# Reading a minibinder interface on a YbaK/aminoacyl-tRNA synthetase-associated domain

## The two sequences

The target is a bacterial YbaK/aminoacyl-tRNA synthetase-associated domain-containing protein, possibly one domain of a longer chain. Related domains are known for clearing mischarged tRNAs.

Target: MKKQLLFNFLAEHQLPYQLHEHEPVFTVEEGKHLSASINGAHSKNLFLKDKKKNFFLVSILEHKRVNLKQLSKIYGKGGLSFASAEELDEKLKLTPGSVTPYALLNDIEQKIVFILDEDFLTFEIVNFHPLQNDLTVSMSIGSFLRFFQLIHHQINIIQIPIL

The binder is an 83-residue helical minibinder.

Starting design: RREERVKAFFDAVDRAVKIINERGDQELLQEFFESLFFSGIPSSIEDFTDEQLIRLARQLIELFRDDPELRAIFEAALERLLQ

Predicted structure:
């Protein structure tokens, strides 16, 4: 997945963003300093599947951990588990460490269910990687939501069950 | 070959995911995927260098230092990468 396709799309549709370039991070403590230096909500992004091979992308606030058992009572058939690295590469051309909702730009058939933590709506600014995890894109929550309207991708905004 | 080593590493990742799923340990599974999330990691599997895979394998061996079954998976992956 090439990040330039995302940036060209954002520019073409006049979606304001700020790009933050940061040094490689190799420890939890370095990651905390990086998050603290960039204003707004920070995210964790999961790529999941159910027993029927339906796929879900879940974006949550970075300090949360999803309760998959409870989430599967709302989504999926037969329970939810993490998709394999092979499935992630096939469906989104991403590695496990690079999952981002911006990759849904390439889900042209809209086969991946996108689930967004409703707590993002309490923030003015949201932060996600732009298909490259040494970069962070800051967008207003409004521009972020509008991105999905422009790519015609439904957003399922819920209070995500947590562990 | 590099393509084969990259594939073998991510096959090891998928084996680990299967084991952790069978245990029902959602916290370990999320911790495992969080440890794969580093700044500078390529977005495409084919773009990984041997140095990046060696670093990941060592980090996963440390993560699983008290879990011989999972640790052995990444020790074998590291050994293959160092050849």
């Amino acid at each position: 997945m090439k990040k330039q396709l995302l940036f060209n799309f954002l520019a073409e549709h006049q979606l304001p963003y700020q790009l933050h370039e940061h040094e490689p991070v190799f420890t939890v403590e370095e990651g905390k300093h990086l998050s603290a230096s960039i204003n707004g909500a920070h995210s964790k992004n999961l790529f999941l599947k159910d027993k029927k091979k339906n796929f879900f992308l879940v974006s949550i606030l970075e300090h949360k951990r999803v309760n998959l058992k409870q989430l599967s009572k709302i989504y999926g058939k037969g329970g939810l588990s993490f998709a394999s690295a092979e499935e992630l590469d096939e469906k989104l051309k991403l590695t496990p460490g690079s999952v981002t909702p911006y990759a849904l730009l390439n889900d042209i058939e809209q086969k991946i269910v996108f689930i967004l933590d409703e707590d993002f709506l309490t923030f003015e600014i949201v932060n996600f990687h732009p298909l490259q995890n040494d970069l962070t894109v800051s967008m207003s929550i409004g521009s972020f939501l509008r991105f999905f309207q422009l790519i015609h991708h439904q957003i399922n905004i819920i209070q995500i069950p947590i562990l | 070959r590099r393509e084969e080593r990259v594939k073998a590493f991510f096959d090891a990742v998928d084996r680990a995911v299967k084991i952790i799923n069978e245990r029902g340990d959602q916290e370990l599974l999320q911790e495992f995927f969080e440890s794969l999330f580093f700044s500078g990691i390529p977005s495409s599997i084919e773009d990984f260098t041997d140095e990046q895979l060696i670093r990941l394998a060592r980090q996963l061996i440390e993560l699983f230092r008290d879990d011989p079954e999972l640790r052995a998976i990444f020790e074998a992956a590291l050994e293959r990468l160092l050849q």

Everything below is computed, not measured: a structure prediction model supplied the poses, and each change in binding reflects how favorably that model judged the variant's interface.

## The site

The target offers nonpolar patches around V25, F26 and V28 and around F82, A85 and P96. Charged residues sit between them, including K32, K44, E62 and R65. Two loops, around T95 and N133, expose backbone that can hydrogen bond.

In the starting design, binder helix 1 reached A85 and P96 through F10. Helix 2 ran across the middle of the site, and the loop after it, residues 40 to 48, lay along the T95 and N133 loops. Helix 3 added R55 against F26.

## Helix 2 and the turn that follows

The first variant carried Q30A/G40P/P42I, and its predicted binding was reduced. In the starting design, the Q30 side chain hydrogen bonded to the target's V66 backbone and lay against R65 and F82. G40 only grazed N133 and D134, while P42 used its own backbone to bond with T95. The model could not settle on a pose for the variant, so its new contacts are unknown. One likely cost is that alanine at 30 has no polar group to replace the glutamine's bond, but the three mutations were not separated.

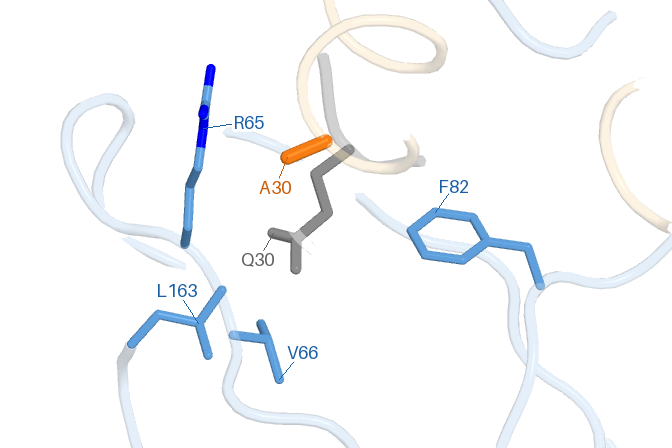
Close-up of Q30A laid onto the earlier design's pose, with the old side chain gray, the new one orange, and target residues R65, V66, F82 and L163 blue. Each close-up shows one of several predicted models, with close polar atoms joined by dashes; the discussion ignores those that don't recur across predictions.

Next came E34Q/S39R/I41Q, again on the starting design, and this combination was predicted to be damaging. E34 had formed salt bridges with the target's K44 and R65. S39 had touched P24 and V25 and bonded to the backbone of E23 and N133, and I41 had a backbone bond to N133. Again no reliable pose emerged. Glutamine is neutral, so losing the charge opposite K44 and R65 is a plausible contributor.

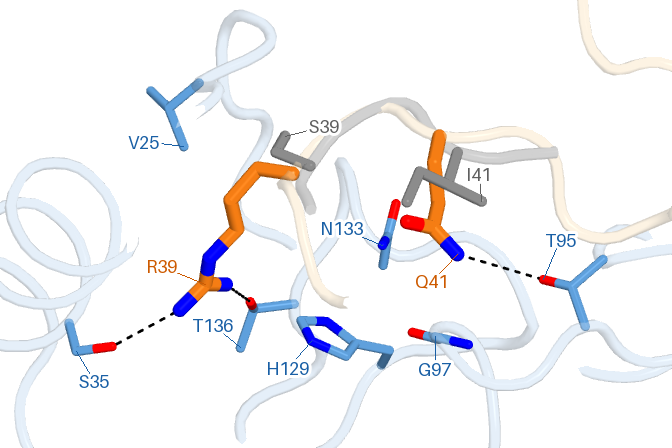
Close-up of S39R and I41Q with target residues V25, S35, T95, G97, H129, N133 and T136.

The third variant, Q26D/S39L/G40R, was predicted to stabilize the complex by a large margin, and it became the working design. D26 kept its contact with the target's L68 but lost the glutamine's bond to that residue's backbone. L39 gave up the serine's hydrogen bonds and settled against T27 and V28. R40, where glycine had offered almost nothing, packed on V25 and bonded to S35 and the backbone of G31. The gain probably owes something to the added side-chain contact at 39 and 40, though the share of each is unknown.

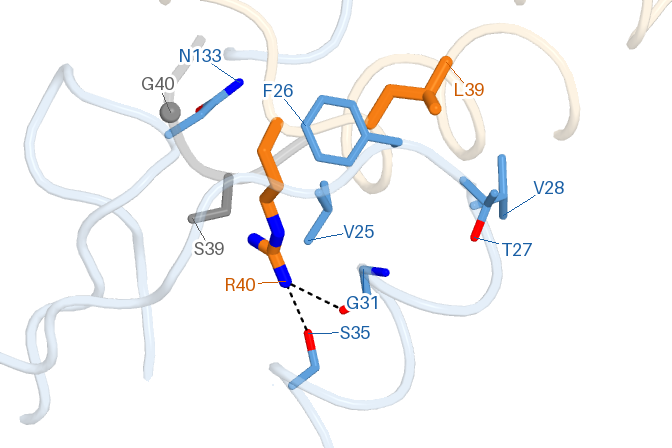
Close-up of S39L and G40R, with the old binder laid onto the new pose and target residues V25, F26, T27, V28, G31, S35 and N133.

On that new base, L29A/S35P/R55K reduced predicted binding. A29 still met the target's F82, P35 stayed on the fringe of V28 as the serine had, and K55 kept its place against F26. Elsewhere, F10 lost T95 and F37 lost G97. Alanine is smaller than leucine, so weaker filling against F82 may explain part of the drop.

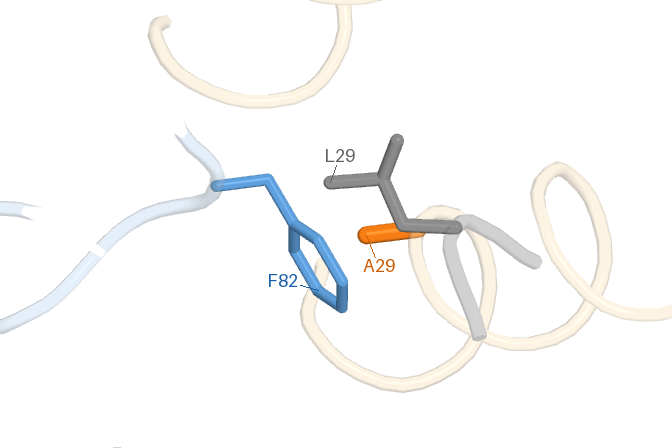
Close-up of L29A with target residue F82.

Then S35V/S43A/A72R was tried, and predicted binding improved. The working design took on all three mutations. V35 now packed on the target's V28, which the serine had scarcely reached. A43 lost the serine's side-chain bonds around Q132 and N133 but kept its backbone pairing with T95 and its contact with L131. Position 72 touched nothing on the target before or after. A nonpolar valine facing a nonpolar valine is the simplest reading of the gain.

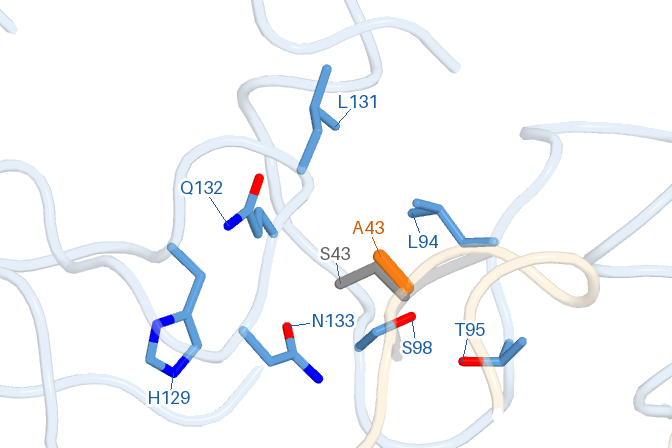
Close-up of S43A with target residues L94, T95, S98, H129, L131, Q132 and N133.

## Position 38 and its neighbors

N21D/F38H/P42A was predicted to be severely damaging, so the working design stood. F38 had packed on the target's V28, G31, K32 and E62, but H38 kept only V28 and K32. D21 lost the asparagine's bond to the F82 backbone, whereas A42 kept its backbone bond to T95. The smaller, more polar histidine probably suits this spot less well, although the change at 21 may also have hurt.

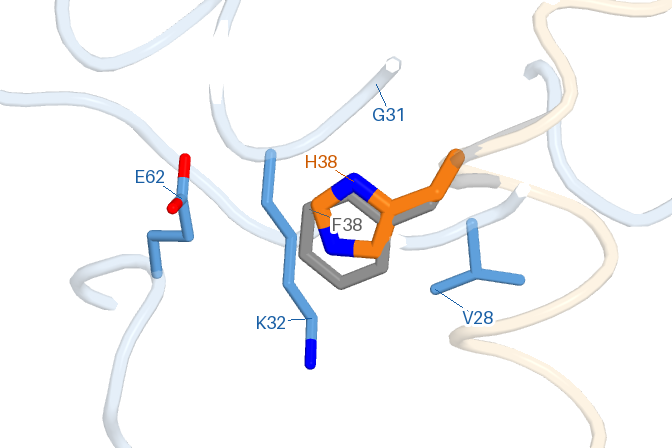
Close-up of F38H with target residues V28, G31, K32 and E62.

A related combination, N21Y/F38R/A43L, also brought a large predicted loss of binding. The model could not place this variant with confidence, so only the lost starting contacts can be discussed: N21 at the F82 backbone, F38 on its four target residues, and A43 beside T95 and L131. Arginine at 38 would put a positive charge near the target's K32, a plausible penalty, but the other two mutations remain possible causes.

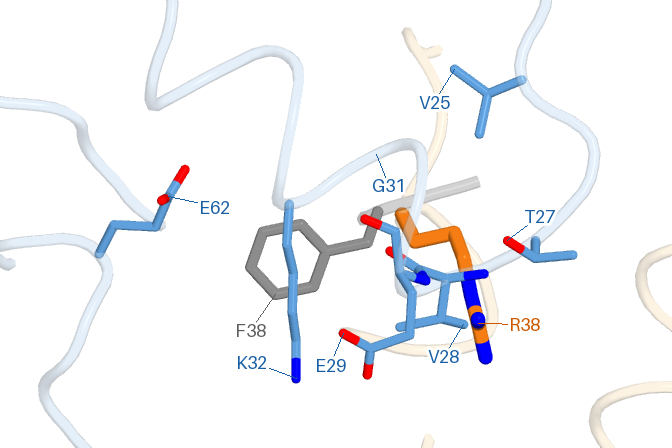
Close-up of F38R laid onto the earlier design's pose, with target residues V25, T27, V28, E29, G31, K32 and E62.

E31K/E46P/R55N, made on the same working design, was predicted to destabilize the complex. E31 had paired with the target's R65, and K31 set two positive charges near each other instead. Position 46 had no steady contact either way. N55 stayed against F26 and even gained a bond to its backbone. The charge reversal at 31 is therefore the likeliest culprit, though N21 and D14 also lost hydrogen bonds elsewhere.

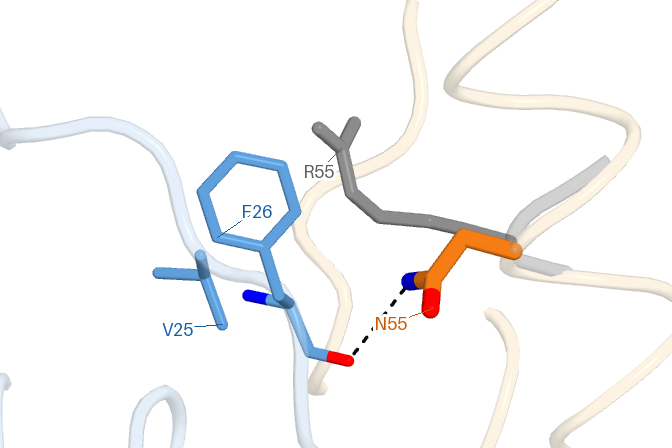
Close-up of R55N with target residues V25 and F26.

With F33I/F38Y/R40L, predicted binding was sharply reduced. Y38 preserved all four of the phenylalanine's contacts and added a hydrogen bond to the target's E62. I33 held F82 but lost P96. L40 gained H22 while losing the arginine's bonds to H129 and the G31 backbone. Losing the aromatic ring at 33 may have mattered, but the contacts do not settle the cause.

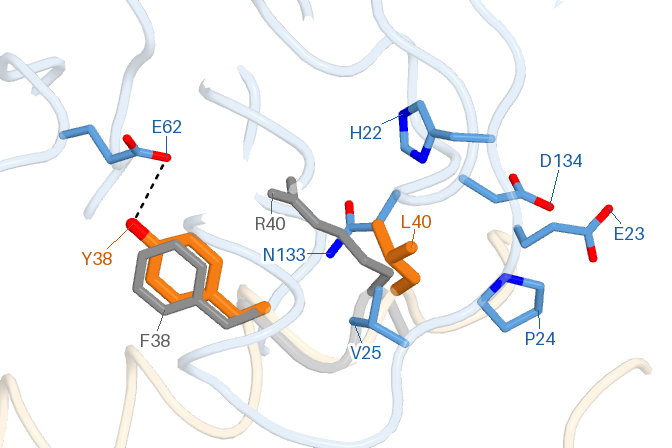
Close-up of F38Y and R40L with target residues H22, E23, P24, V25, E62, N133 and D134.

The variant D26F/F37S/F38D was also predicted to be damaging. F26 actually spread over more of the target, reaching S81 and F82 as well as L68. S37, however, lost K44, E62 and H129 and touched G97 instead, while D38 lost G31 and E62. Replacing two large aromatic side chains with small polar or charged ones probably outweighed the gain at 26.

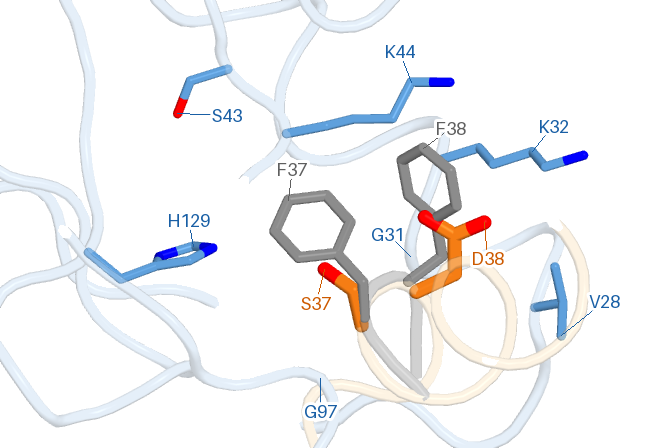
Close-up of F38D and F37S with target residues V28, G31, K32, S43, K44, G97 and H129.

## Helix 1, the P96 side and the turn again

F10R/L29I/L36H was predicted to destabilize the complex strongly. F10 had packed on the target's A85, T95 and P96, and R10 made no steady contact at all. I29 stayed on F82 and H36 stayed on P96. A charged side chain is a poor replacement for an aromatic one on this largely nonpolar surface, which makes F10R the leading suspect.

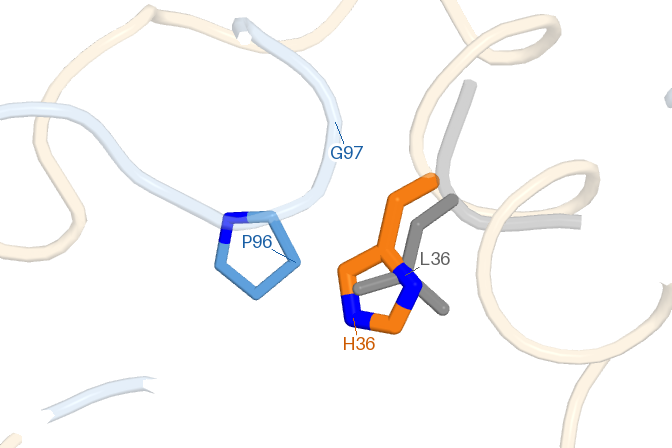
Close-up of L36H with target residues P96 and G97.

For V35R/R40H/R55Y, the predicted loss of binding was again large. No dependable pose was found. The working design had V35 on the target's V28, R40 near V25 and N133 with bonds to H129 and the G31 backbone, and R55 on F26. Putting a charged arginine where valine met V28 is one likely problem, but the effects cannot be divided.

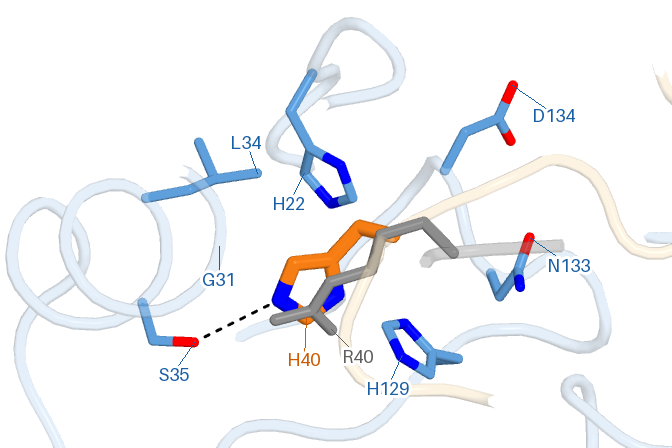
Close-up of R40H with target residues H22, G31, L34, S35, H129, N133 and D134.

N21Q/E27V/I41L was predicted to be advantageous and was carried forward as the new working design. Q21 kept the asparagine's bond to the target's F82 backbone and added contact with S81. V27 gave up a salt bridge with R65, and L41 retained the backbone bond to N133. R40, itself unchanged, gained a salt bridge with E62. The longer glutamine may have helped by covering more surface, but the credit is shared among three mutations.

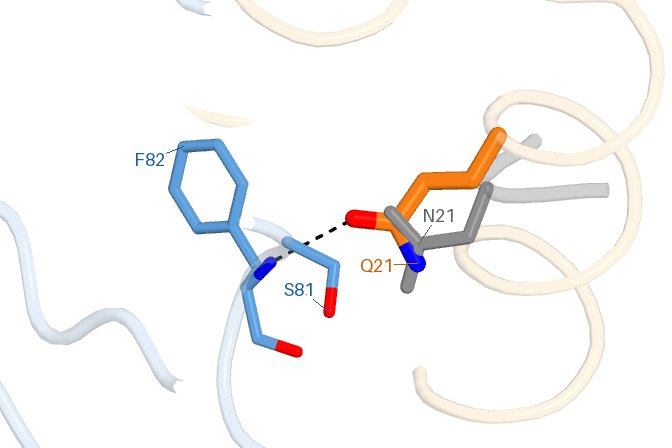
Close-up of N21Q with target residues S81 and F82.

Built on this version, F38K/D50E/E79R was predicted to be severely damaging. Positions 50 and 79 touched nothing on the target before or after, which points to 38. There, lysine kept V28 but lost G31, K32 and E62. Swapping an aromatic ring for a positive charge near the target's K32 is a reasonable explanation.

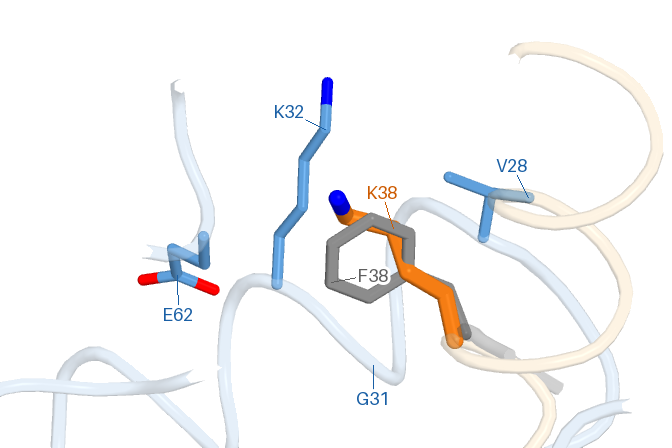
Close-up of F38K with target residues V28, G31, K32 and E62.

R40Q/L41A/P42A likewise cut predicted binding heavily. Q40 bonded to the target's T95 but lost V25, G31, E62 and H129. The backbone bond from position 41 moved from N133 to Q132, and A42 lost its backbone bond to T95. The turn seems to have settled differently on the target, and the smaller alanines may have held it less well. The contacts cannot say which mutation began the shift.

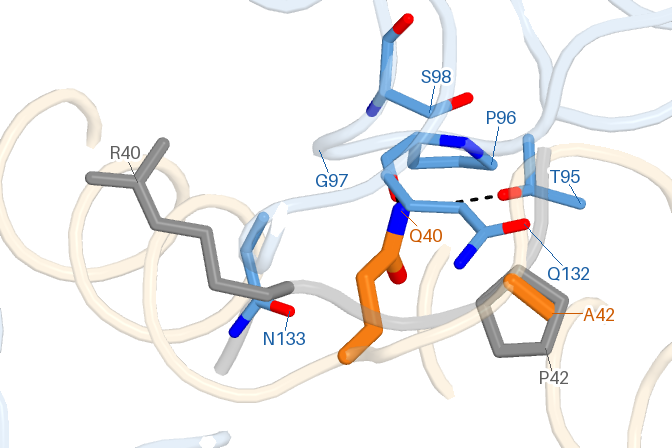
Close-up of R40Q and P42A, with the old binder laid onto the new pose and target residues T95, P96, G97, S98, Q132 and N133.

The combination F10L/E31Y/R55E was predicted to be strongly damaging too. L10 kept the target's P96 but lost A85 and T95. Y31 lay at the edge of R65, just as the glutamate had, and E55 still met F26. Leucine is smaller than phenylalanine and has no ring, so reduced coverage at 10 is the likeliest reason.

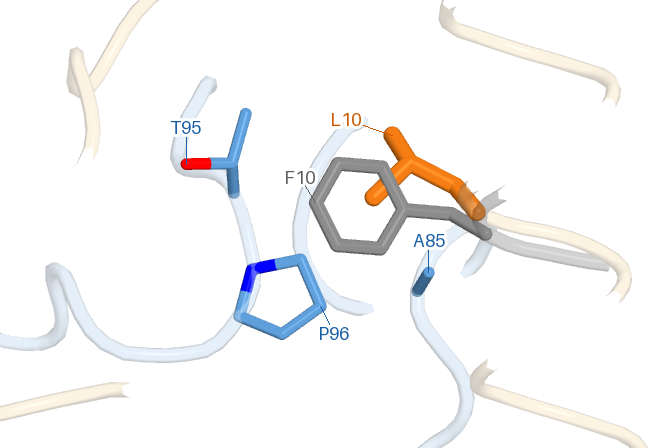
Close-up of F10L with target residues A85, T95 and P96.

## Conservative swaps across helix 2

L29I/F33Y/R40N was predicted to be tolerated, with binding essentially unchanged, so the working design stayed as it was. I29 and Y33 both remained on the target's F82. N40 kept V25 and N133 but lost the arginine's links to G31, E62 and H129. Similar side chains at 29 and 33 probably preserved the F82 contact, and the polar links from R40 seem less essential than they look.

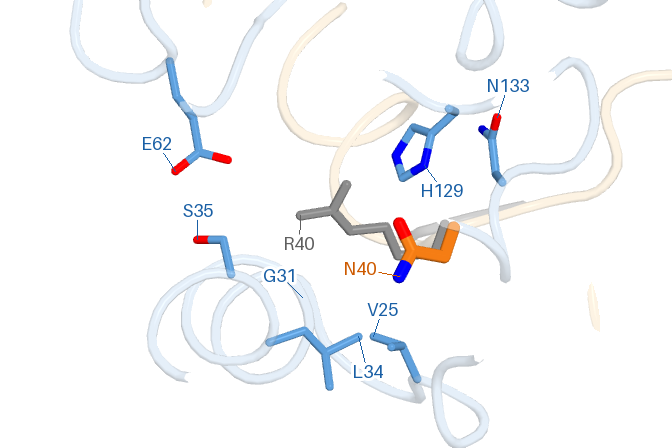
Close-up of R40N with target residues V25, G31, L34, S35, E62, H129 and N133.

Finally, D26E/E34D/L39M left predicted binding unchanged and was not adopted. E26 gained bonds to the backbone of the target's L68 and K69. D34 kept both salt bridges, to K44 and R65, and M39 covered F26 as well as T27 and V28. Each swap preserved charge or nonpolar character, which probably explains the tolerance.

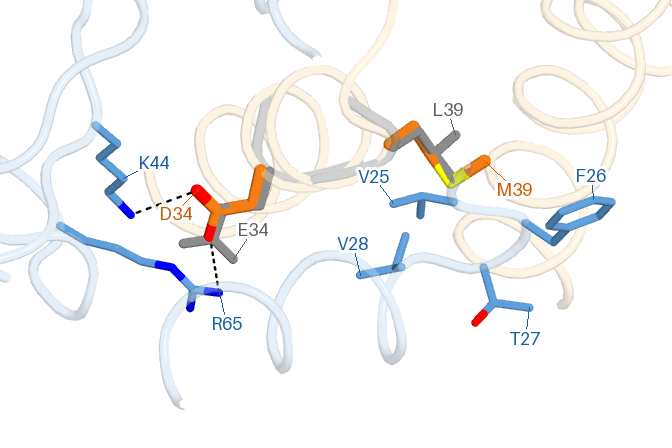
Close-up of L39M and E34D with target residues V25, F26, T27, V28, K44 and R65.

## The final design

The best design overall was the working design set by N21Q/E27V/I41L, which also carried Q26D/S39L/G40R and S35V/S43A/A72R. Its predicted binding was far better than the starting design's.

Final design: RREERVKAFFDAVDRAVKIIQERGDDVLLQEFFEVLFFLRLPASIEDFTDEQLIRLARQLIELFRDDPELRRIFEAALERLLQ

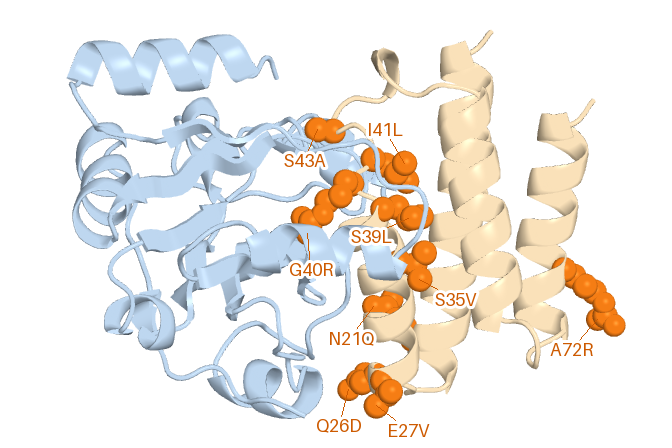
The whole final complex, with the target pale blue, the binder pale orange, and the side chains that differ from the start shown as orange spheres.

## What this target wants from a binder

The predictions favor large aromatic side chains at binder positions 10 and 38. F10 covers the target's A85, T95 and P96, and both replacements tried there came with large losses. F38 covers V28, G31, K32 and E62. Lysine gave the clearest warning; histidine, arginine and aspartate also sat in losing variants, and tyrosine remains unresolved because it kept the contacts. F37 probably deserves the same care.

Against F82, they favor leucine or isoleucine at 29 and an aromatic residue at 33. Against V28, they favor valine at 35 and leucine or methionine at 39. Arginine appeared in losing combinations at both of those positions.

Near K44 and R65, a negative charge at 34 is the safer choice, as either glutamate or aspartate, and a positive charge at 31 is best avoided. Glutamine suits 21 and 30, where its side chain bonds to the target's backbone.

The turn from 40 to 43 should keep its backbone bonds to N133 and T95. Arginine at 40 arrived with a large gain, yet asparagine was tolerated, so its exact role stays open. Above all, the predictions favor matching each side chain to its patch and warn against putting charge where the target offers a nonpolar surface.